# An antibody Fv against an anti-sigma factor antagonist

An isoleucine on a helix of the target, an anti-sigma factor antagonist, lay at the heart of this site, with the antibody against both its side chain and its backbone.

Target: MIITKTTDGTSLTLVLEGRLDTMTAPQLESELRDSIEGIDKLFLDFASLEYISSAGLRILLSTQKIMNKQGSMVIRNANEGVMDIFDITGFADILTIE

Starting Fv: VH: QVQLVQSGAEVKKPGASVKVSCKASGYGLTDVQMNWMRQAPGQGLEWMGWIVPLIDRTKYADKFQGRVTFTLDTSISTAYMELSRLRSDDTAVYYCARIEFFEPDKEYWGQGTLVTVSS VL: DVVMTQSPLSLPVTLGQPASISCRSSQSLVNSNGVSYLHWYLQKPGQSPQLLIYKASNRVSGVPDRFSGSGSGTDFTLKISRVEAEDVGVYYCMQDLQSPPTFGQGTKLEIK

Here is the predicted structure of the unmutated complex.
């Protein structure tokens, strides 16, 4: 999975390409751990994200809990398959999705 | 192969509670949405809500909010629906339905549990 | 709540003939991604409901190709090209775009 990071002040944007699964979830977790301190606006761009697994969903859940305390997190451009996963898991009620 | 086996039929008096079990064989309940529906005699289907263990959340239809509780015992792969303060119009067949997160066209229903509420 | 209206409610059909069931919703069922969140179920006599068609037109694996779904927005149709004896039961449309998910009142298909 390719992660492209852009920081602008206290705003952080991560663009994800490929698959967020058991094999790649640690990569996202590490990037977030290294970058999320002091961020009050987190954007996750899913335009090129093909797939998300339970491992990926757990990372999103933990990250949303962090951002509930320090700002906001927005998911952008999720495809139909990923949106279906958000709906069936109940994440659509928790996440801000554009 | 997933099978959902529900507890047997029950007869209750108005004001009582009922707890229906739904046991999944074959697989655990971690990556699923477990739904509960009911069907009154000669009527259509009505959604009651769901439980999702992954995010530790439940959602109840507004009509049942405050009267229904969904729980889950992952050690025995069993979901439960408890409906309290029963009234005669709660007489119905109650169904559990399991939807897989990653194969949502694979939907598994229990056989149904008839709950009869009569004085 | 989104009201789902089916027509007809009773559908007697001769074996081998086509059948068609209409479903109308009180609100559009199209999400921002252009997909209609309309599903078709069959409840055979004495059985629990089973999913036949999801997202308006996608057959569940194992559902015969004589079943087809069509429509978008608020108007949807389930068609059976040639009715067989095993097709007897009550057909429901269901939407899950808006909470709560809601079902149509059912269409009872019978062989006459």
């Amino acid at each position: 999975m390719i992660i492209t990071k852009t920081t602008d002040g206290t705003s952080l944007t991560l663009v994800l390409e490929g698959r967020l699964d058991t094999m790649t979830a640690p990569q996202l977790e590490s990037e977030l751990r290294d970058s999320i301190e002091g961020i009050d606006k987190l954007f996750l761009d899913f335009a090129s994200l093909e797939y998300i697994s339970s491992a990926g969903l757990r990372i999103l859940l933990s990250t949303q809990k962090i951002m509930n305390k320090q700002g906001s997190m927005v998911i952008r451009n999720a495809n139909e398959g990923v949106m279906d996963i958000f709906d069936i898991t109940g994440f659509a009620d928790i996440l801000t999705i554009e | 192969q997933v099978q959902l086996v529900q507890s047997g039929a029950e007869v209750k008096k108005p004001g009582a509670s009922v707890k229906v079990s739904c046991k999944a064989s074959g697989y655990g309940l971690t990556d699923v949405q477990m739904n509960w529906m009911r069907q009154a005699p000669g009527q259509g289907l009505e959604w009651m809500g769901w439980i999702v263990p992954l995010i530790d959340r439940t959602k109840y239809a507004d009509k049942f909010q405050g009267r229904v509780t969904f729980t889950l015992d992952t050690s025995i792969s069993t979901a439960y629906m408890e409906l309290s303060r029963l009234r005669s119009d709660d007489t119905a067949v109650y169904y559990c339905a399991r939807i897989e997160f990653f194969e949502p066209d694979k939907e598994y229903w229990g056989q149904g549990t008839l709950v009869t509420v009569s004085s | 709540d989104v009201v789902m209206t089916q027509s007809p409610l009773s559908l007697p059909v001769t074996l081998g003939q086509p059948a068609s069931i209409s479903c109308r919703s009180s609100q559009s069922l199209v999400n921002s991604n252009g997909v209609s969140y309309l599903h078709w179920y069959l409840q055979k006599p004495g059985q629990s409901p089973q999913l036949l068609i999801y997202k308006a037109s996608n057959r569940v694996s194992g559902v015969p190709d004589r079943f087809s779904g069509s429509g978008s927005g608020t108007d949807f149709t389930l068609k059976i090209s040639r009715v067989e004896a095993e097709d007897v039961g009550v057909y429901y449309c269901m939407q899950d775009l808006q909470s709560p998910p809601t079902f149509g009142q059912g269409t009872k298909l019978e062989i006459k």

All structures and binding effects here were computed, and none was measured in a laboratory. Antibody residues carry H: or L: for the heavy or light chain and are numbered sequentially along each. Target residues have no prefix.

The heavy chain surrounded that isoleucine, I88, and the adjoining T89, G90 and F91, while the light chain faced the acidic E80 and D84. Each candidate was built on, and compared with, the best design so far, called the reference.

## 1. H:V52Y

H:V52 in CDR-H2 rested against T89. Variant H:V52Y was predicted to be affinity-lowering. It could not be placed reliably on the target, perhaps because tyrosine was too bulky for the space.

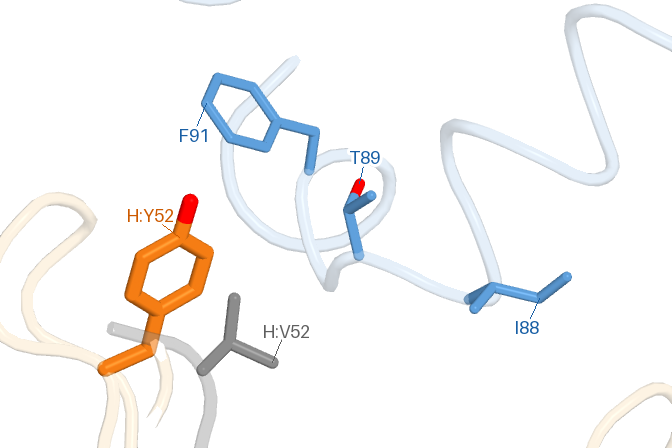
H:V52Y, with the old side chain gray, the new one orange, and target residues I88, T89 and F91 blue. In every panel, a dashed line is a polar contact in that particular model; a bond that most other predictions lack is treated as absent in the text.

## 2. L:N33F

L:N33 in CDR-L1 only grazed E80. With L:N33F, predicted affinity increased, and this candidate became the reference. The ring lay across N79, E80 and M83, probably burying surface that asparagine had left open.

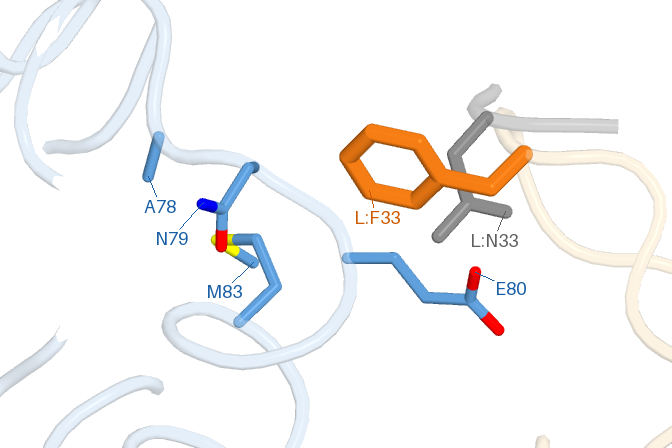
L:N33F beside A78, N79, E80 and M83.

## 3. H:D31Y and L:F33N

H:D31 in CDR-H1 hydrogen-bonded to S54, and L:F33 covered N79, E80 and M83. The binder with H:D31Y and L:F33N was predicted to underperform the reference by far. No dependable pose emerged. Giving up the ring presumably hurt, but the tyrosine's share was not isolated.

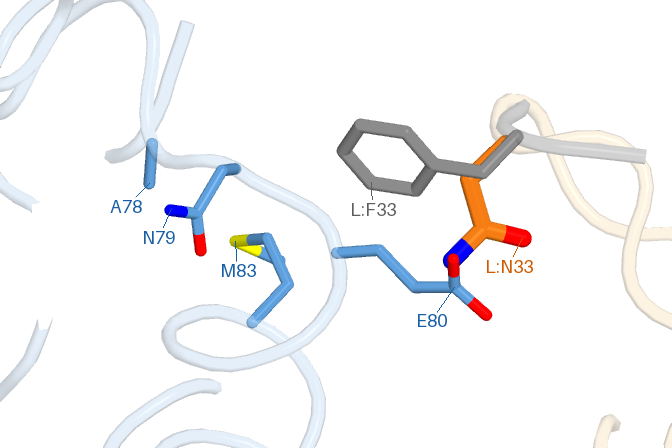
L:F33N laid onto the earlier pose, near A78, N79, E80 and M83.

## 4. H:F101N and L:V35R

H:F101 in CDR-H3 pressed against I88 and T89, and L:V35 in CDR-L1 against E80. Together, H:F101N and L:V35R appeared to impair modelled binding severely. Asparagine merely brushed Y51, while arginine formed a salt bridge with E80. Elsewhere, H:D31 paired with R58 and H:F102 reached L57, but H:K59 lost D93. The lost aromatic packing may have outweighed the gains, though neither mutation was tested alone.

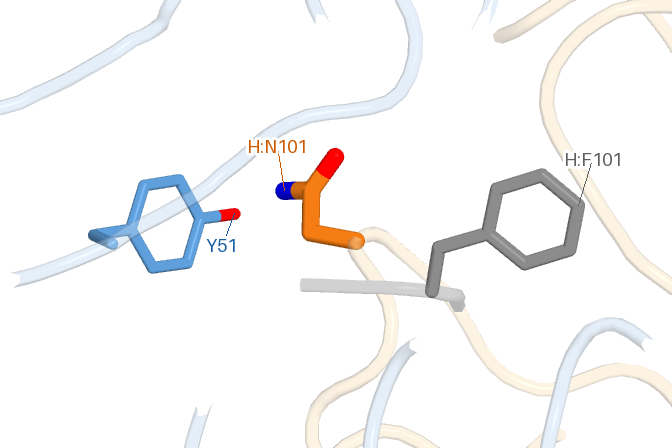
H:F101N near Y51, with the old binder laid onto the new pose.

## 5. L:F33Q

L:F33 spanned N79, E80 and M83. Predicted affinity after L:F33Q was greatly reduced. Glutamine hydrogen-bonded to the backbone of A78 and E80 but packed only against E80, suggesting that polar bonds could not replace the ring's broad cover.

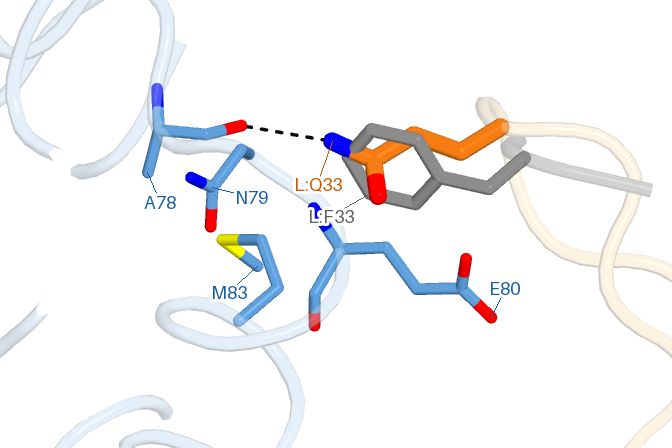
L:F33Q with A78, N79, E80 and M83.

## 6. H:I55V

H:I55 in CDR-H2 sat against G90 and F91. Swapping in H:I55V left a much weaker predicted binder. Valine, one carbon smaller, kept F91 but lost G90, so reach probably mattered.

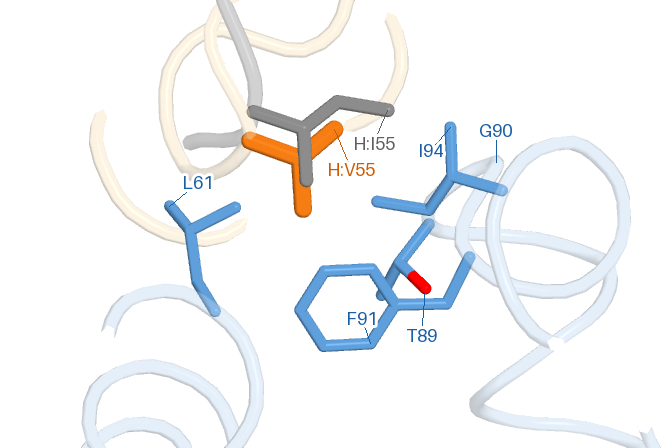
H:I55V among L61, T89, G90, F91 and I94.

## 7. H:Q33D

H:Q33 in CDR-H1 hydrogen-bonded to the backbone of I88. Variant H:Q33D was computed to be strongly affinity-lowering. Its pose was uncertain. Aspartate is shorter, charged and lacks an amide donor, so it plausibly could not keep that bond.

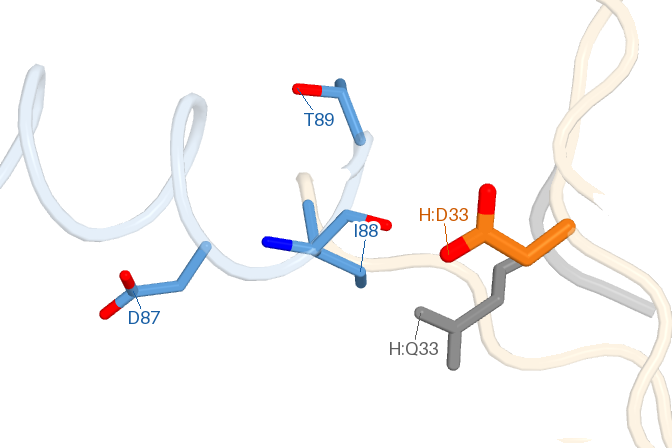
H:Q33D laid onto the earlier pose, near D87, I88 and T89.

## 8. H:T58A and L:Y37R

H:T58 in CDR-H2 had no lasting target contact, while L:Y37 in CDR-L1 hydrogen-bonded to D84. With H:T58A and L:Y37R, predicted affinity rose, and both entered the reference. Arginine formed a salt bridge with D84, L:K55 in CDR-L2 regained one with E80, and alanine stayed out of contact. Charge pairing was a likely reason, although the mutations were not separated.

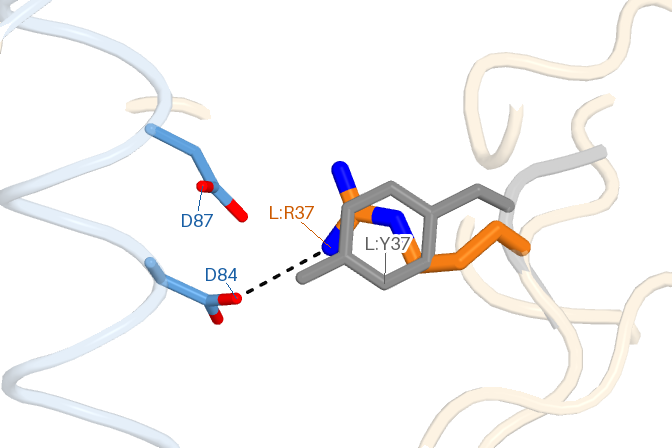
L:Y37R beside D84 and D87.

## 9. H:Q33Y and H:K59N

H:Q33 held I88 through packing and its backbone bond, and H:K59 in CDR-H2 formed a salt bridge with D93. The binder with H:Q33Y and H:K59N fell far below the reference in predicted binding. Both polar links vanished and the pose shifted, though tyrosine still touched I88. H:W50 moved from G90 to I88 and H:R57 from I94 to D93, while H:I99 lost I88. The two links may have kept the heavy chain aligned.

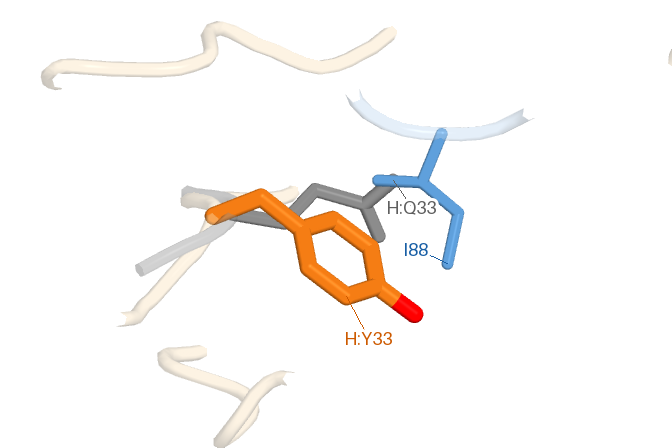
H:Q33Y at I88, with the old binder laid onto the new pose.

## 10. H:L54H and H:I55F

In CDR-H2, H:L54 contacted L57, R58 and F91, and H:I55 contacted G90 and F91. H:L54H with H:I55F appeared to impair modelled binding. Histidine hydrogen-bonded to R58 but lost L57 and F91. Phenylalanine met L57, T89 and F91 but lost G90. The aliphatic pair probably fitted this largely nonpolar patch better.

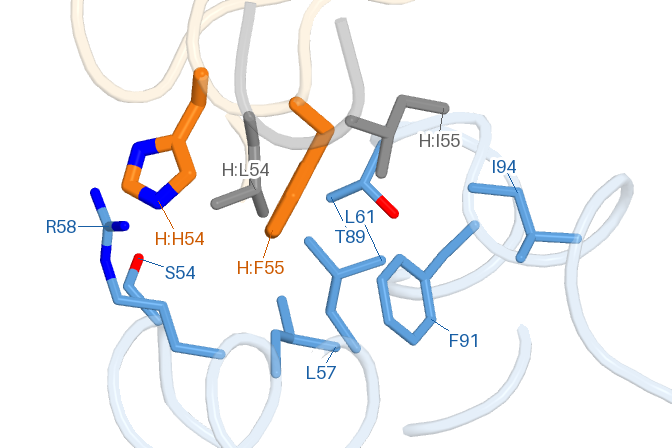
H:L54H and H:I55F near L57, R58, T89 and F91.

## 11. H:E103S

H:E103 in CDR-H3 made no consistent target contact. Predicted affinity after H:E103S was essentially unchanged, and the reference stood. Serine made none either, which probably explained the tolerance.

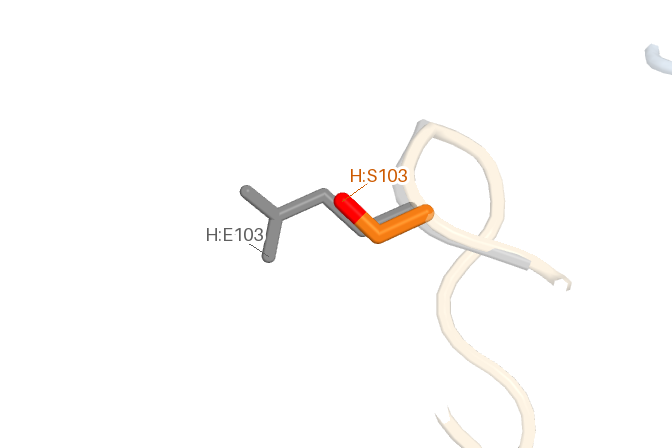
H:E103S, with no target residue close enough to draw.

## 12. H:I55N

H:I55 lay against G90 and F91. Swapping in H:I55N gave a weaker predicted binder. Asparagine kept F91 and, like valine, lost G90. Its new hydrogen bond to the T89 backbone may have softened the loss.

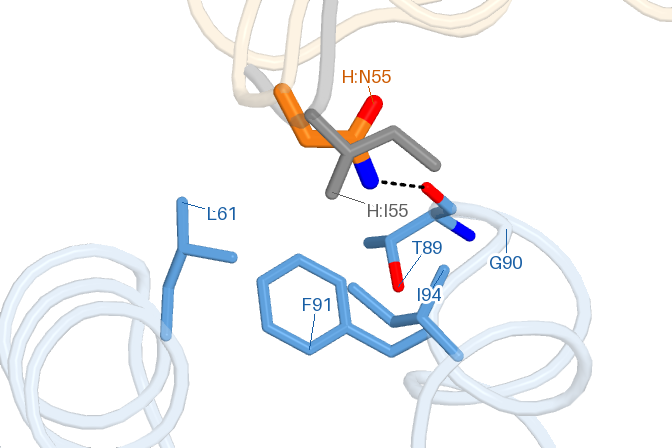
H:I55N beside T89, G90 and F91.

## 13. H:D31T

In this reference, H:D31 hydrogen-bonded to S54 and formed a salt bridge with R58. Variant H:D31T was predicted to be affinity-lowering. Threonine only skimmed S54, suggesting that this polar corner preferred a carboxylate.

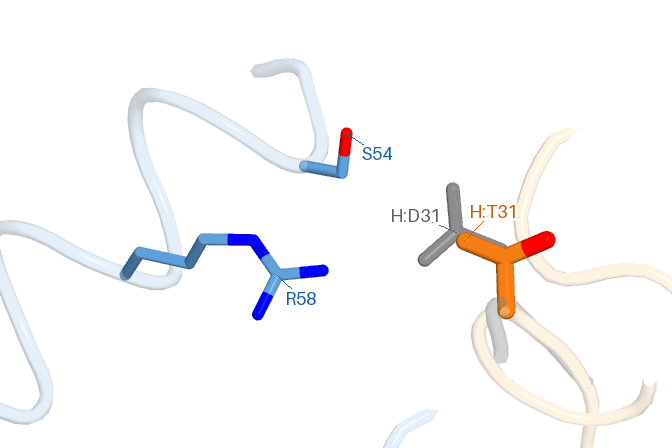
H:D31T with S54 and R58.

## 14. H:I99W

H:I99 in CDR-H3 leaned on I88. With H:I99W, computed affinity decreased relative to the reference. Tryptophan also touched I88, so the contacts did not explain the drop.

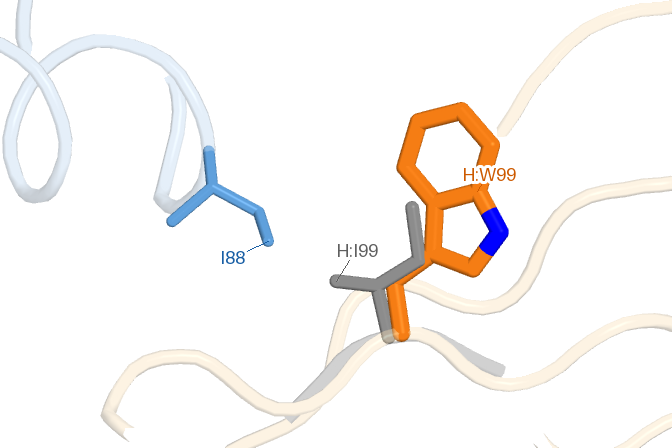
H:I99W beside I88.

## 15. H:R57A

H:R57 in CDR-H2 lay along I94. The binder with H:R57A roughly matched the reference in predicted binding and was not kept. Alanine lost I94, while H:F102 picked up Y51. The arginine's contact was apparently dispensable or compensated.

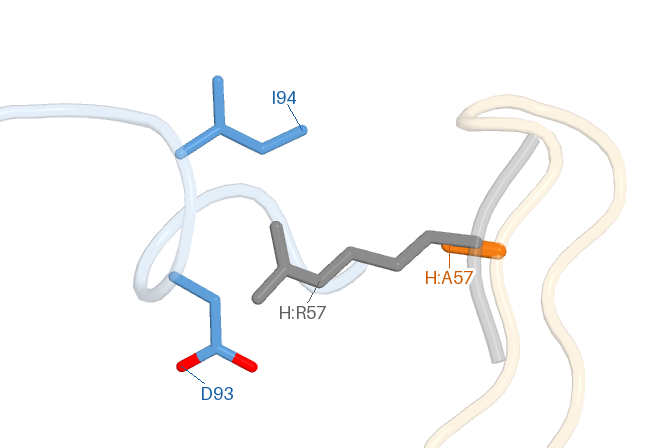
H:R57A near D93 and I94.

## 16. L:F33L

L:F33 covered N79, E80 and M83. L:F33L appeared to weaken modelled binding. Leucine kept E80 and M83 but lost N79, and the I94 contact passed from H:R57 to H:I55. Nonpolar character alone seemed insufficient without the ring's breadth.

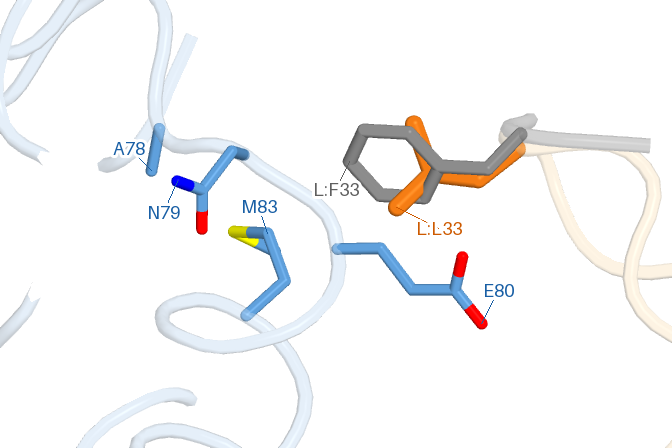
L:F33L beside A78, N79, E80 and M83.

## 17. H:P53E

H:P53 in CDR-H2 had no stable contact with the target. Predicted affinity after H:P53E was improved, and the mutation joined the reference. Glutamate had none either, so contacts did not account for the gain. Replacing proline may have relaxed the loop.

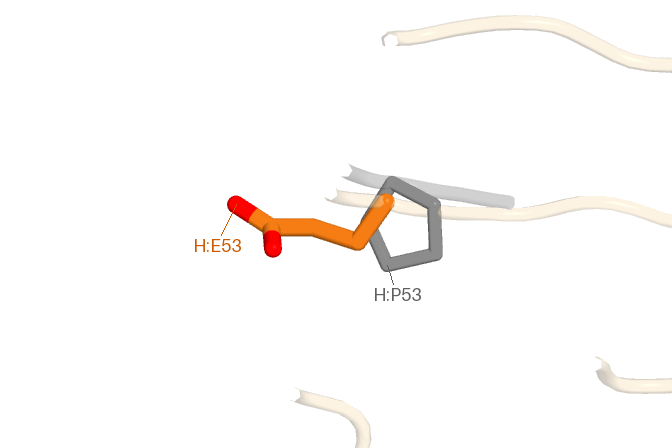
H:P53E, with no target residue near enough to show.

## 18. H:F102W

H:F102 in CDR-H3 rested on S53, S54 and I85. Swapping in H:F102W left an about equally good predicted binder, so phenylalanine stayed. Tryptophan kept those contacts and added Y51, L57 and a hydrogen bond to the I52 backbone. Why the wider footprint brought no gain was unclear.

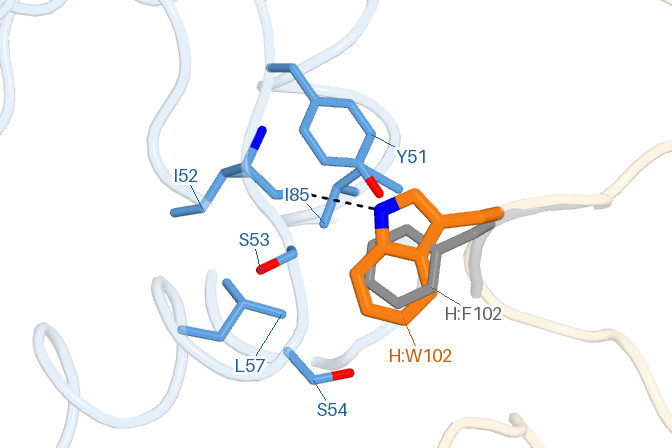
H:F102W among Y51, I52, S53, S54, L57 and I85.

## The best design and what the target favored

The best design carried H:P53E, H:T58A, L:N33F and L:Y37R. It ranked far above the start in predicted binding, with a confidently modelled interface.

Final Fv: VH: QVQLVQSGAEVKKPGASVKVSCKASGYGLTDVQMNWMRQAPGQGLEWMGWIVELIDRAKYADKFQGRVTFTLDTSISTAYMELSRLRSDDTAVYYCARIEFFEPDKEYWGQGTLVTVSS VL: DVVMTQSPLSLPVTLGQPASISCRSSQSLVNSFGVSRLHWYLQKPGQSPQLLIYKASNRVSGVPDRFSGSGSGTDFTLKISRVEAEDVGVYYCMQDLQSPPTFGQGTKLEIK

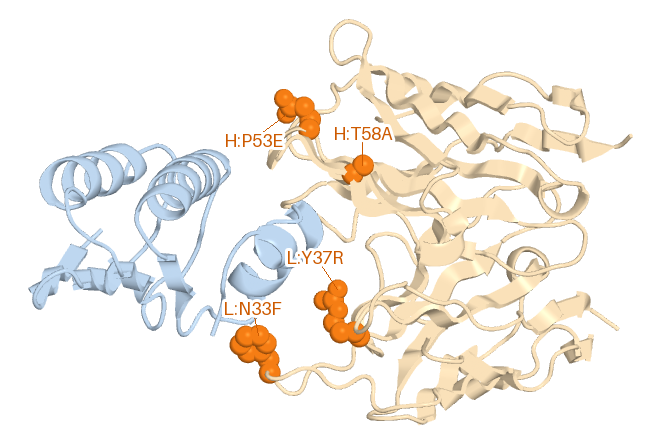
The final complex, with the target pale blue, the binder pale orange and side chains that differ from the start as orange spheres.

Around I88 and T89, the predictions favored a backbone-bonding glutamine at H:33, aliphatic residues at H:52 and H:99, and probably an aromatic at H:101. Over G90 and F91 they favored isoleucine at H:55, likely with leucine at H:54. On the light chain they preferred phenylalanine at L:33, spread across N79, E80 and M83.

They also favored complementary charges: H:D31 near S54 and R58 and, on less direct evidence, H:K59 at D93 and L:R37 and L:K55 at the acidic patch of E80 and D84. Glutamate was preferred to proline at H:53, while H:57, H:102 and H:103 tolerated the mutations tried.

The predictions argued against large aromatics at H:52 or H:99, valine or asparagine at H:55, and giving up the H:D31 carboxylate, the H:Q33 amide or the L:F33 ring. New hydrogen bonds did not make up for lost nonpolar packing.